Designing a minibinder against a papaya DUF724 protein

The target is DUF724 domain-containing protein 6-like from Carica papaya, possibly a single domain of it. The binding site is a group of strands with exposed hydrophobic side chains, bordered by acidic loops, and the binder is a helical chain of 67 residues. All structures and binding outcomes described here come from computation, and none has been measured.

Target sequence: MKFKIGDEIEVSSREEGYLGSYYEGTVAMKISKTTCLVEYKNLIEDDGSGPLTEITAINEIRPKPPVIPFPTEDLSPGDKVDAFDNDGWWIGTICEKKGLGYVVHFHTTGETVTVPDTEKLRMHLDWIDEKWVSPKFGVRGWTN

Starting binder sequence: NRARERRTREALERFARYIEEALEEHADRLTPEEIEEIRREAAEAVARLDFEARRPILEALLRLIRR

Predicted complex (target, then binder):
């Protein structure tokens, strides 16, 4: 089994409304060979009782990505990033530099948001065949 | 509205699929009555677009597989 209880993960849901997002959580329980219970880091149950938990398909989960130094001064219009918004990471495209941050466009929602703090930006990485893949560095660009 | 209903239906259908996979995985430890009850509840949630039914259905499943 690839994931264990307590593993830090991100959910990349194919559900409409969440396409293009990664929501941080942990594996709370294995339910079947293809599903687990996820406890979200930043989302709360509708009744306020505690962190949101959901049954989730394992193929919509990925490990927490590595923290890679991200030289935000080198971002240009068209660059792909993840931007933290609405309690999750959203895949976006740099539109322009604005003050100490950037204007980011999210194609899955059509929204454009000013991200004022580069701590709310990270390198976009894909999890493919159990490897981190970067648009700028390719396979294995995430190490060191 | 129609977009909200579509999103609700899709979420409930996805949930019902996950519940069914779990029931199949644990079938040797569940009674036919337990399986059918959870199947019925999931099907009713989809039919009624009852988004709130997901939590009690999941909790019922978890109680059975944790015992």
């Amino acid at each position: 089994m690839k994931f264990k209880i307590g593993d830090e993960i991100e959910v990349s849901s194919r559900e409409e409304g969440y396409l293009g997002s990664y929501y941080e959580g942990t594996v709370a329980m294995k339910i079947s060979k293809t599903t687990c219970l996820v406890e979200y880091k930043n989302l709360i149950e509708d009744d306020g009782s505690g962190p949101l938990t959901e049954i989730t398909a394992i193929n919509e989960i990925r490990p927490k990505p590595p923290v890679i130094p991200f030289p935000t001064e080198d971002l240009s219009p068209g660059d792909k990033v993840d931007a933290f918004d609405n309690d999750g990471w959203w895949i976006g495209t740099i539109c322009e530099k604005k003050g100490l941050g950037y204007v980011v466009h999210f194609h899955t929602t059509g929204e454009t948001v000013t991200v004022p703090d580069t701590e709310k930006l990270r390198m976009h990485l894909d999890w493919i065949d159990e490897k981190w893949v970067s648009p700028k560095f390719g396979v294995r660009g995430w190490t060191n | 509205n129609r977009a909200r209903e579509r999103r609700t239906r899709e979420a409930l259908e996805r949930f019902a699929r996950y519940i069914e996979e779990a029931l199949e995985e644990h079938a040797d430890r569940l009674t036919p009555e337990e399986i059918e009850e959870i199947r019925r509840e999931a099907a009713e949630a989809v039919a009624r677009l009852d988004f709130e039914a997901r939590r009690p259905i999941l909790e019922a499943l978890l109680r059975l597989i944790r015992r």

At the outset, the binder's first helix lays Phe15 and Tyr18 against target Ile55, while its third helix brings Leu62, Ile65 and Arg66 to target Met29. Its N-terminal loop lies beside target Glu16. Every swap is in the binder, and each variant is compared with the parent sequence, meaning the best design so far.

The first variant combines Glu10→Asp in the first helix with Arg55→Phe in the third, and predicted affinity falls sharply. In the parent sequence, Glu10 sits near the like charge of target Glu16, and Arg55 grazes target Glu45. The variant has no reliable docked position, so neither swap can be singled out.

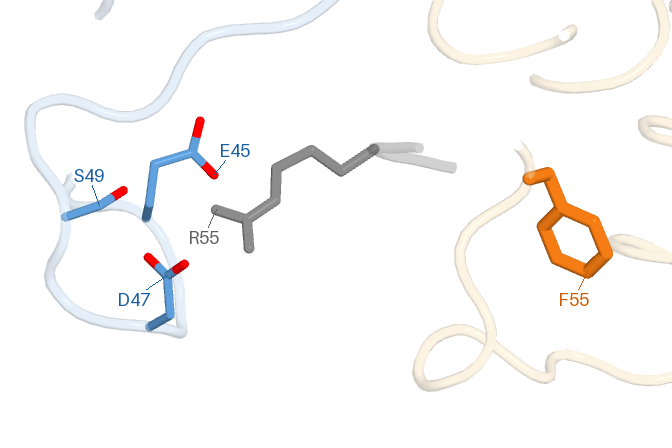
Arg55→Phe overlaid on the parent pose near target Glu45, Asp47 and Ser49, with the old side chain gray, the new one orange and target residues blue. Each close-up shows one of several predicted models, with close polar atoms joined by dashes; some don't hold up in repeat predictions, and the text doesn't count them.

Ala22→Gln with Arg66→Met is predicted to bind far more weakly. Ala22, in the first helix, lightly touches target Ile31 and Ser32, and Arg66 rests on target Met29. Glutamine might crowd the interface, but the model again cannot place the binder with confidence.

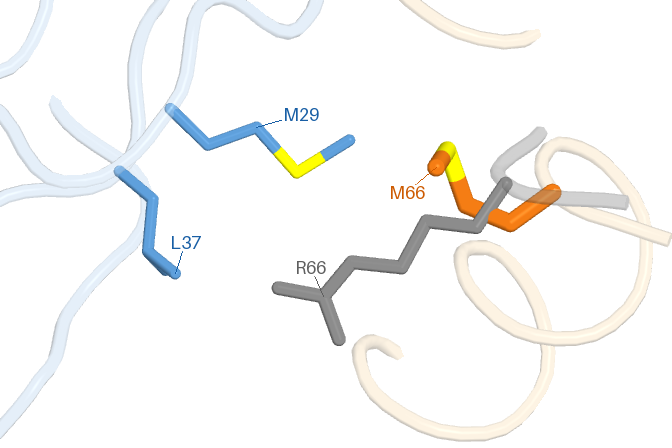
Arg66→Met overlaid on the parent pose beside target Met29 and Leu37.

Tyr18→Phe leaves predicted affinity about the same. Either ring lies against target Thr35, Ile55, Thr56 and Ala57, which suggests that the hydroxyl adds little. The parent sequence stays.

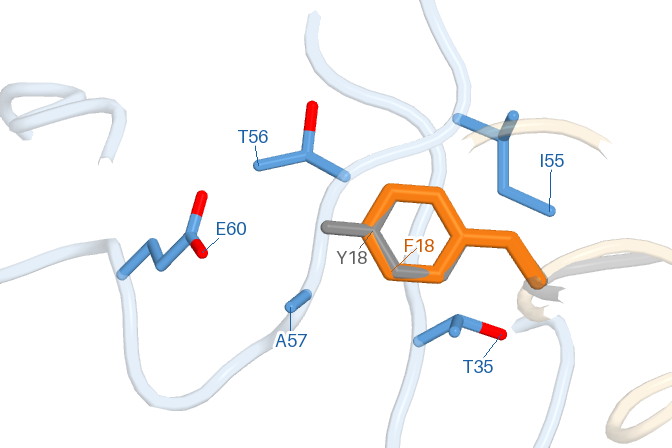
Tyr18→Phe among target Thr35, Ile55, Thr56 and Ala57.

Pairing Tyr18→Gln with His26→Tyr is expected to reduce affinity greatly. Gln18 keeps only target Ile55. Tyr26 trades histidine's hydrogen bond to the target Ile31 backbone for one to the Lys30 backbone, and leans on target Met29 and Ile31. The binder shifts, and its Phe15 leaves target Ile55. Losing the ring at 18 is a plausible cause, though the swaps are not separated.

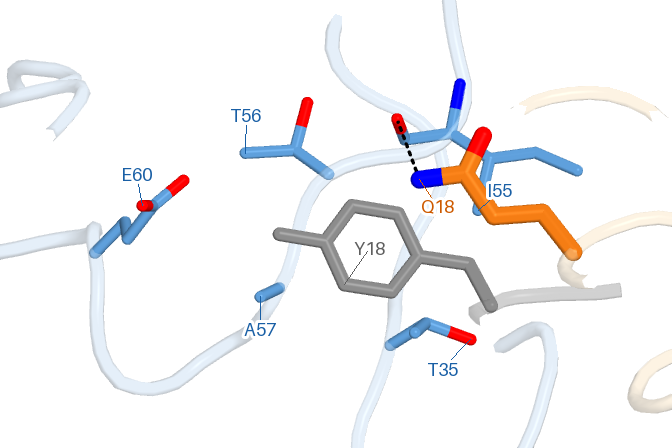
Tyr18→Gln beside target Thr35, Ile55, Thr56 and Ala57.

Glu5→Arg, in the N-terminal loop, is predicted to strengthen binding. The glutamate had no lasting contact, whereas arginine forms a salt bridge with target Glu45 and lies against target Leu52. The pose shifts, bringing binder Arg4 and Arg6 to target Tyr18. A long, positive side chain probably suits this acidic surface better, and the variant becomes the parent sequence.

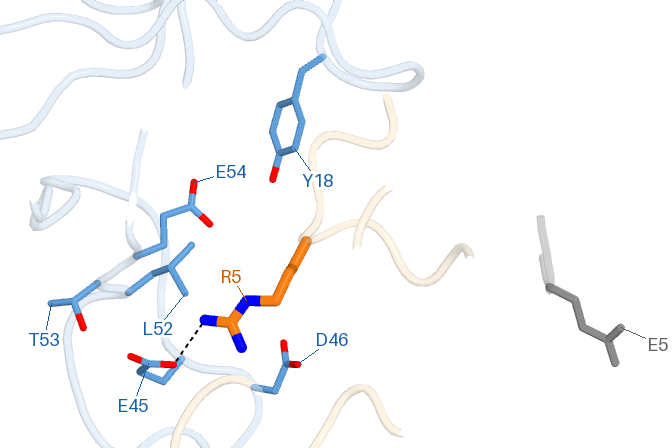
Glu5→Arg near target Glu45, Asp46 and Leu52, with the old binder overlaid on the new pose.

With Glu52→Gly in the third helix, predicted binding hardly moves. The swap removes a negative charge near target Asp46, which now pairs with binder Arg7, and glycine makes no steady contact. That repulsion seems to cost little, and the swap is not kept here.

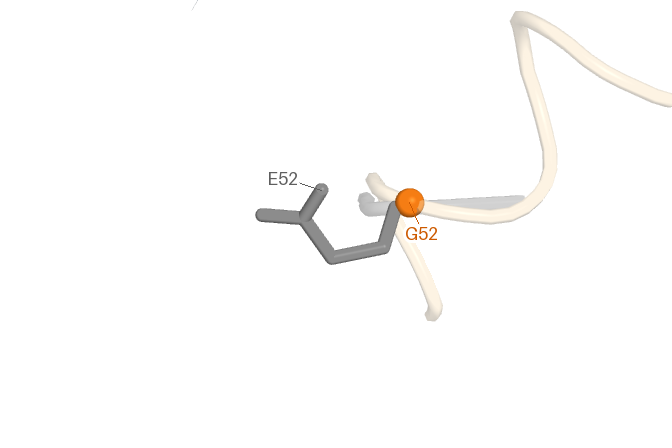
Glu52→Gly, with no target residue close enough to be drawn.

Arg66→Ser also makes little difference to predicted affinity. Serine only brushes target Met29, where arginine rested, so a long side chain appears dispensable at this end of the helix. Binder Arg5 loses its bridge to target Glu45 without evident cost. The parent sequence is unchanged.

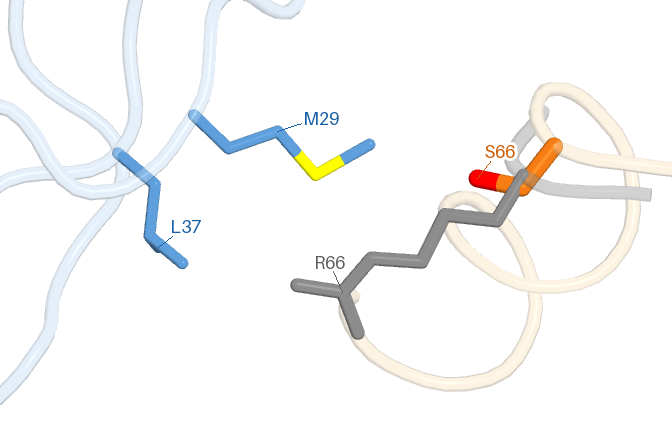
Arg66→Ser beside target Met29 and Leu37.

Glu25→Gln, in the first helix, is predicted to weaken binding. Both side chains touch target Ser32 and Lys33 and hydrogen-bond to the Lys33 backbone, so the local contacts do not explain the drop. Lost attraction to the lysine may matter. Farther away, binder Arg5 and Arg6 let go of target Glu45 and Tyr18, respectively.

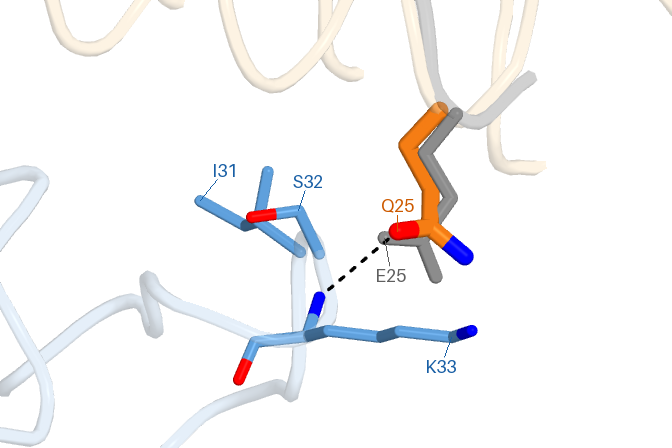
Glu25→Gln next to target Ile31, Ser32 and Lys33.

Predicted affinity falls with Leu62→Arg. Leucine covers target Met29, Ile31 and Leu37, while arginine loses Ile31 and brings a charge to a greasy patch, which is probably unfavorable. Binder Arg55 also moves from target Glu45 and Thr53 to Asp47 and Ser49.

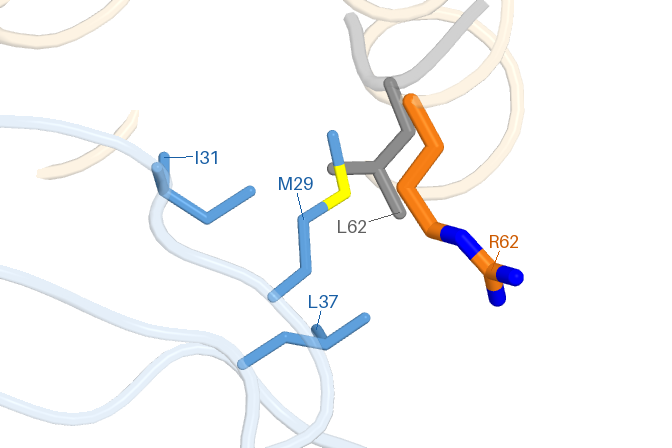
Leu62→Arg at target Met29, Ile31 and Leu37.

Arg14→Leu together with Ile65→Asn is predicted to bind much more weakly. Arg14, in the first helix, formed salt bridges with target Glu15 and Glu60, and Ile65 lay against target Met29 and Ile31. Neither replacement holds a steady contact. Charge pairing and hydrophobic cover disappear together, so either could account for the loss.

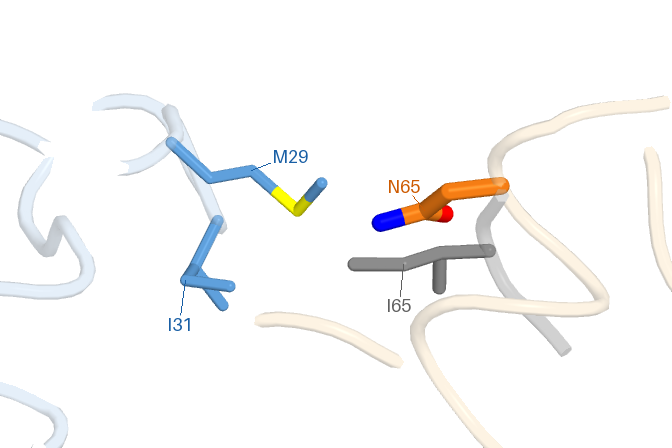
Ile65→Asn near target Met29 and Ile31.

Glu21→Asp, in the first helix, leaves expected affinity essentially level and is not kept. The shorter acid gives up a hydrogen bond to target Thr34 and only skims Ser32 and Thr34, so that bond appears to be expendable.

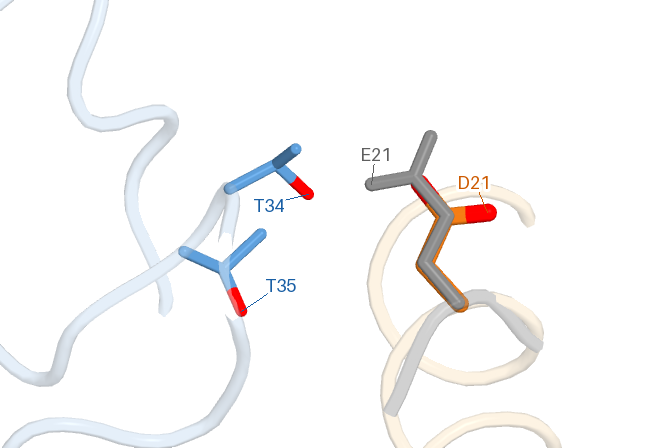
Glu21→Asp beside target Thr34 and Thr35.

At the same position, Glu21→Lys is expected to reduce affinity severely. Lysine makes the same faint contacts as aspartate, so charge is a likelier explanation than the missing hydrogen bond, perhaps because target Lys33 is nearby. Binder Glu25 also loses its bond to that lysine's backbone.

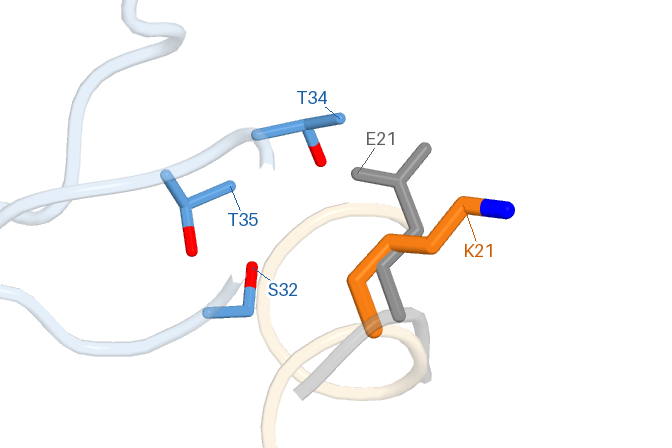
Glu21→Lys beside target Ser32, Thr34 and Thr35.

The variant carrying Ala3→Arg and Glu52→Gly is predicted to bind more tightly. Ala3, in the N-terminal loop, touched target Tyr23. Arg3 reaches a different site, lying against target Trp90 and Phe106 and forming salt bridges with Asp85 and Glu111, with backbone hydrogen bonds to Asn86 and Glu111. Aromatic rings flanked by acids are a natural home for arginine. Gly52 again makes no steady contact and was neutral alone, so Arg3 probably supplies the gain. Both swaps enter the parent sequence.

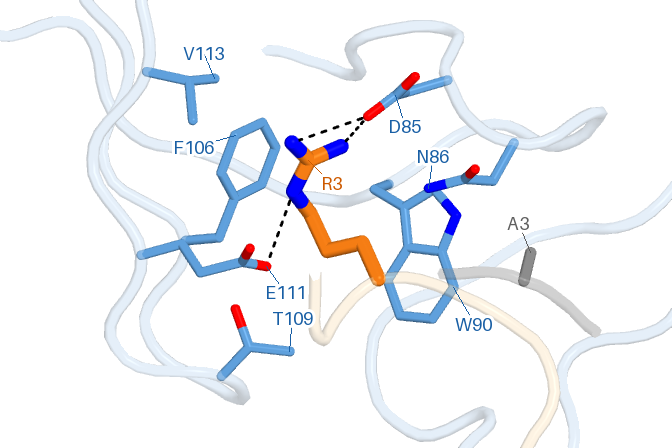
Ala3→Arg among target Asp85, Asn86, Trp90, Phe106 and Glu111, with the old binder overlaid on the new pose.

Combining Arg14→Ala and Ile19→Met in the first helix sends predicted affinity steeply down. Arg14 had hydrogen-bonded to target Ser13 and touched target Glu15, while Ile19 grazed target Ile55. Neither new residue stays in contact. Both variants lacking Arg14 fare badly, which points to that residue, but each carries a second swap.

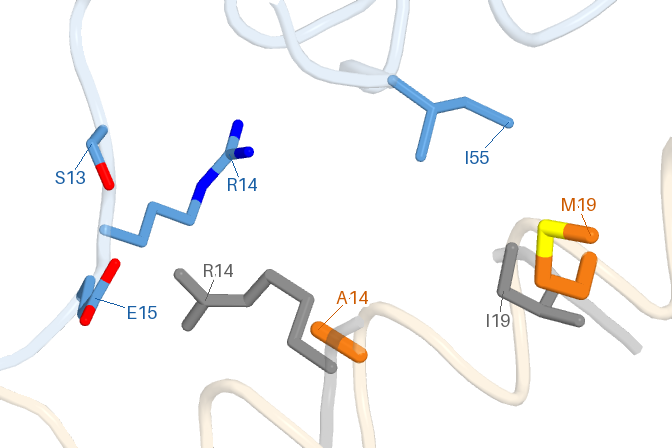
Arg14→Ala and Ile19→Met near target Ser13, Glu15 and Ile55.

Ala11→Gly, early in the first helix, is expected to enhance affinity. Alanine scarcely reached target Glu15, but the glycine backbone hydrogen-bonds to it, as does binder Thr8. Removing the methyl group may let the glutamate approach the main chain. This variant becomes the parent sequence.

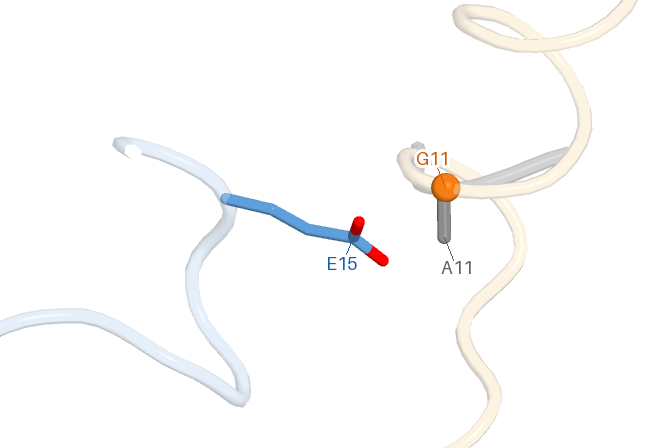
Ala11→Gly beside target Glu15.

Predicted affinity holds steady with Glu10→Gln. Repulsion from target Glu16 gives way to a hydrogen bond with its backbone, and binder Arg4 pairs with target Asp85 and Glu111. However, binder Asn1 and Arg2 lose contacts with target Asn86, Thr109 and Glu111, so the changes may cancel. Glu10 stays.

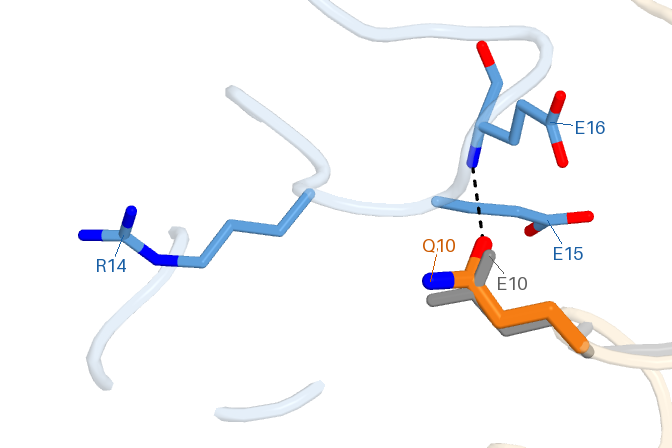
Glu10→Gln near target Glu15 and Glu16.

Leu62→Phe is predicted to weaken binding. The ring touches target Met29, Ile31 and Leu37 just as leucine does, so those contacts offer no clear explanation. Elsewhere, binder Arg5 slips off target Tyr23. Taken with the arginine result, this suggests that the patch prefers a compact aliphatic side chain.

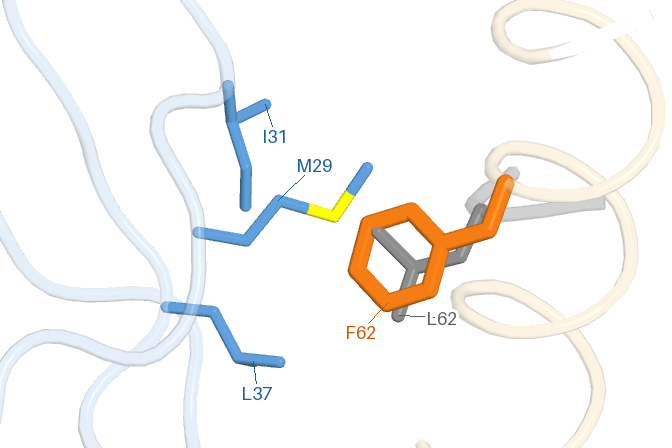
Leu62→Phe against target Met29, Ile31 and Leu37.

With Arg5→Trp, predicted affinity falls. In the current parent sequence, Arg5 lies against target Tyr18, Tyr23 and Leu43, hydrogen-bonds to Tyr18 and forms a salt bridge with target Glu54. Tryptophan retains only the packing against Tyr18, and binder Gly11 loses its bond to target Glu15. As glutamate also fares worse here, the position seems to need both reach and positive charge.

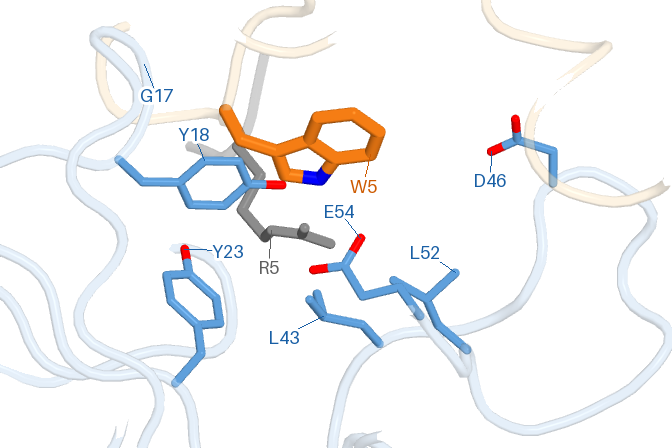
Arg5→Trp among target Tyr18, Tyr23, Leu43 and Glu54.

Arg7→Asn, in the N-terminal loop, has no clear effect on predicted binding and is not kept. The salt bridge to target Asp46 dwindles to a light touch. Meanwhile binder Arg2 takes over Arg3's contacts with target Asp85 and Asn86 and reaches Trp90, so neighboring arginines may be able to stand in for one another.

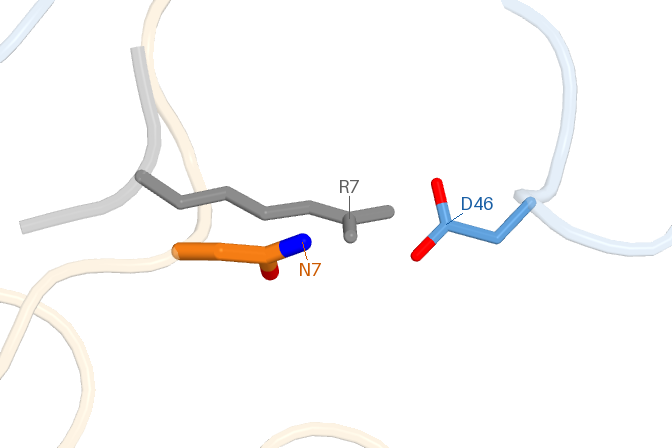
Arg7→Asn beside target Asp46.

The best design overall carries Ala3→Arg, Glu5→Arg, Ala11→Gly and Glu52→Gly. It has a confidently modelled interface and is predicted to bind far more tightly than the starting binder.

Final binder sequence: NRRRRRRTREGLERFARYIEEALEEHADRLTPEEIEEIRREAAEAVARLDFGARRPILEALLRLIRR

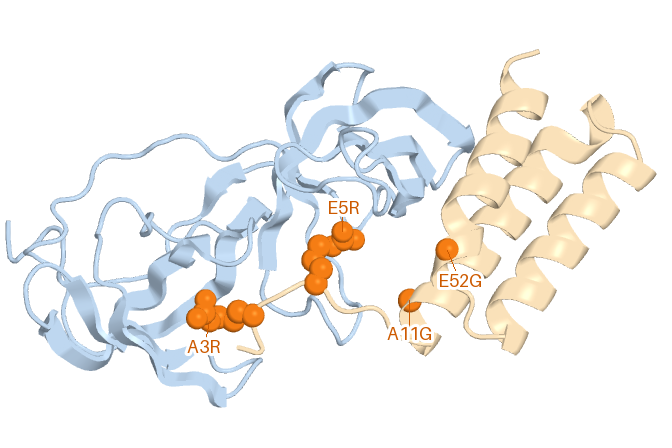
The whole final complex, with the target pale blue, the binder pale orange and the side chains that differ from the start as orange spheres.

The predictions favor a binder that meets this target's mixed aromatic and acidic sites with arginine: position 3 at target Trp90, Phe106, Asp85 and Glu111, and position 5 at target Tyr18, Tyr23 and Glu54. They favor glycine at 11, whose backbone meets target Glu15, and probably arginine at 14. Along the strands, they favor leucine at 62 over target Met29, Ile31 and Leu37 and, less certainly, an aromatic ring at 18 and a hydrophobic residue at 65. Binder Phe15 and Leu58 also cover target Ile55, but are untested.

Positive charge is not favored everywhere, since near target Lys33 and Thr34 the predictions prefer acids at binder positions 21 and 25. Positions 7, 10, 52 and 66 each tolerate a swap with little predicted change. The substitutions to avoid, on this computed evidence, are lysine at 21, glutamine at 25, arginine or phenylalanine at 62, and glutamate or tryptophan at 5.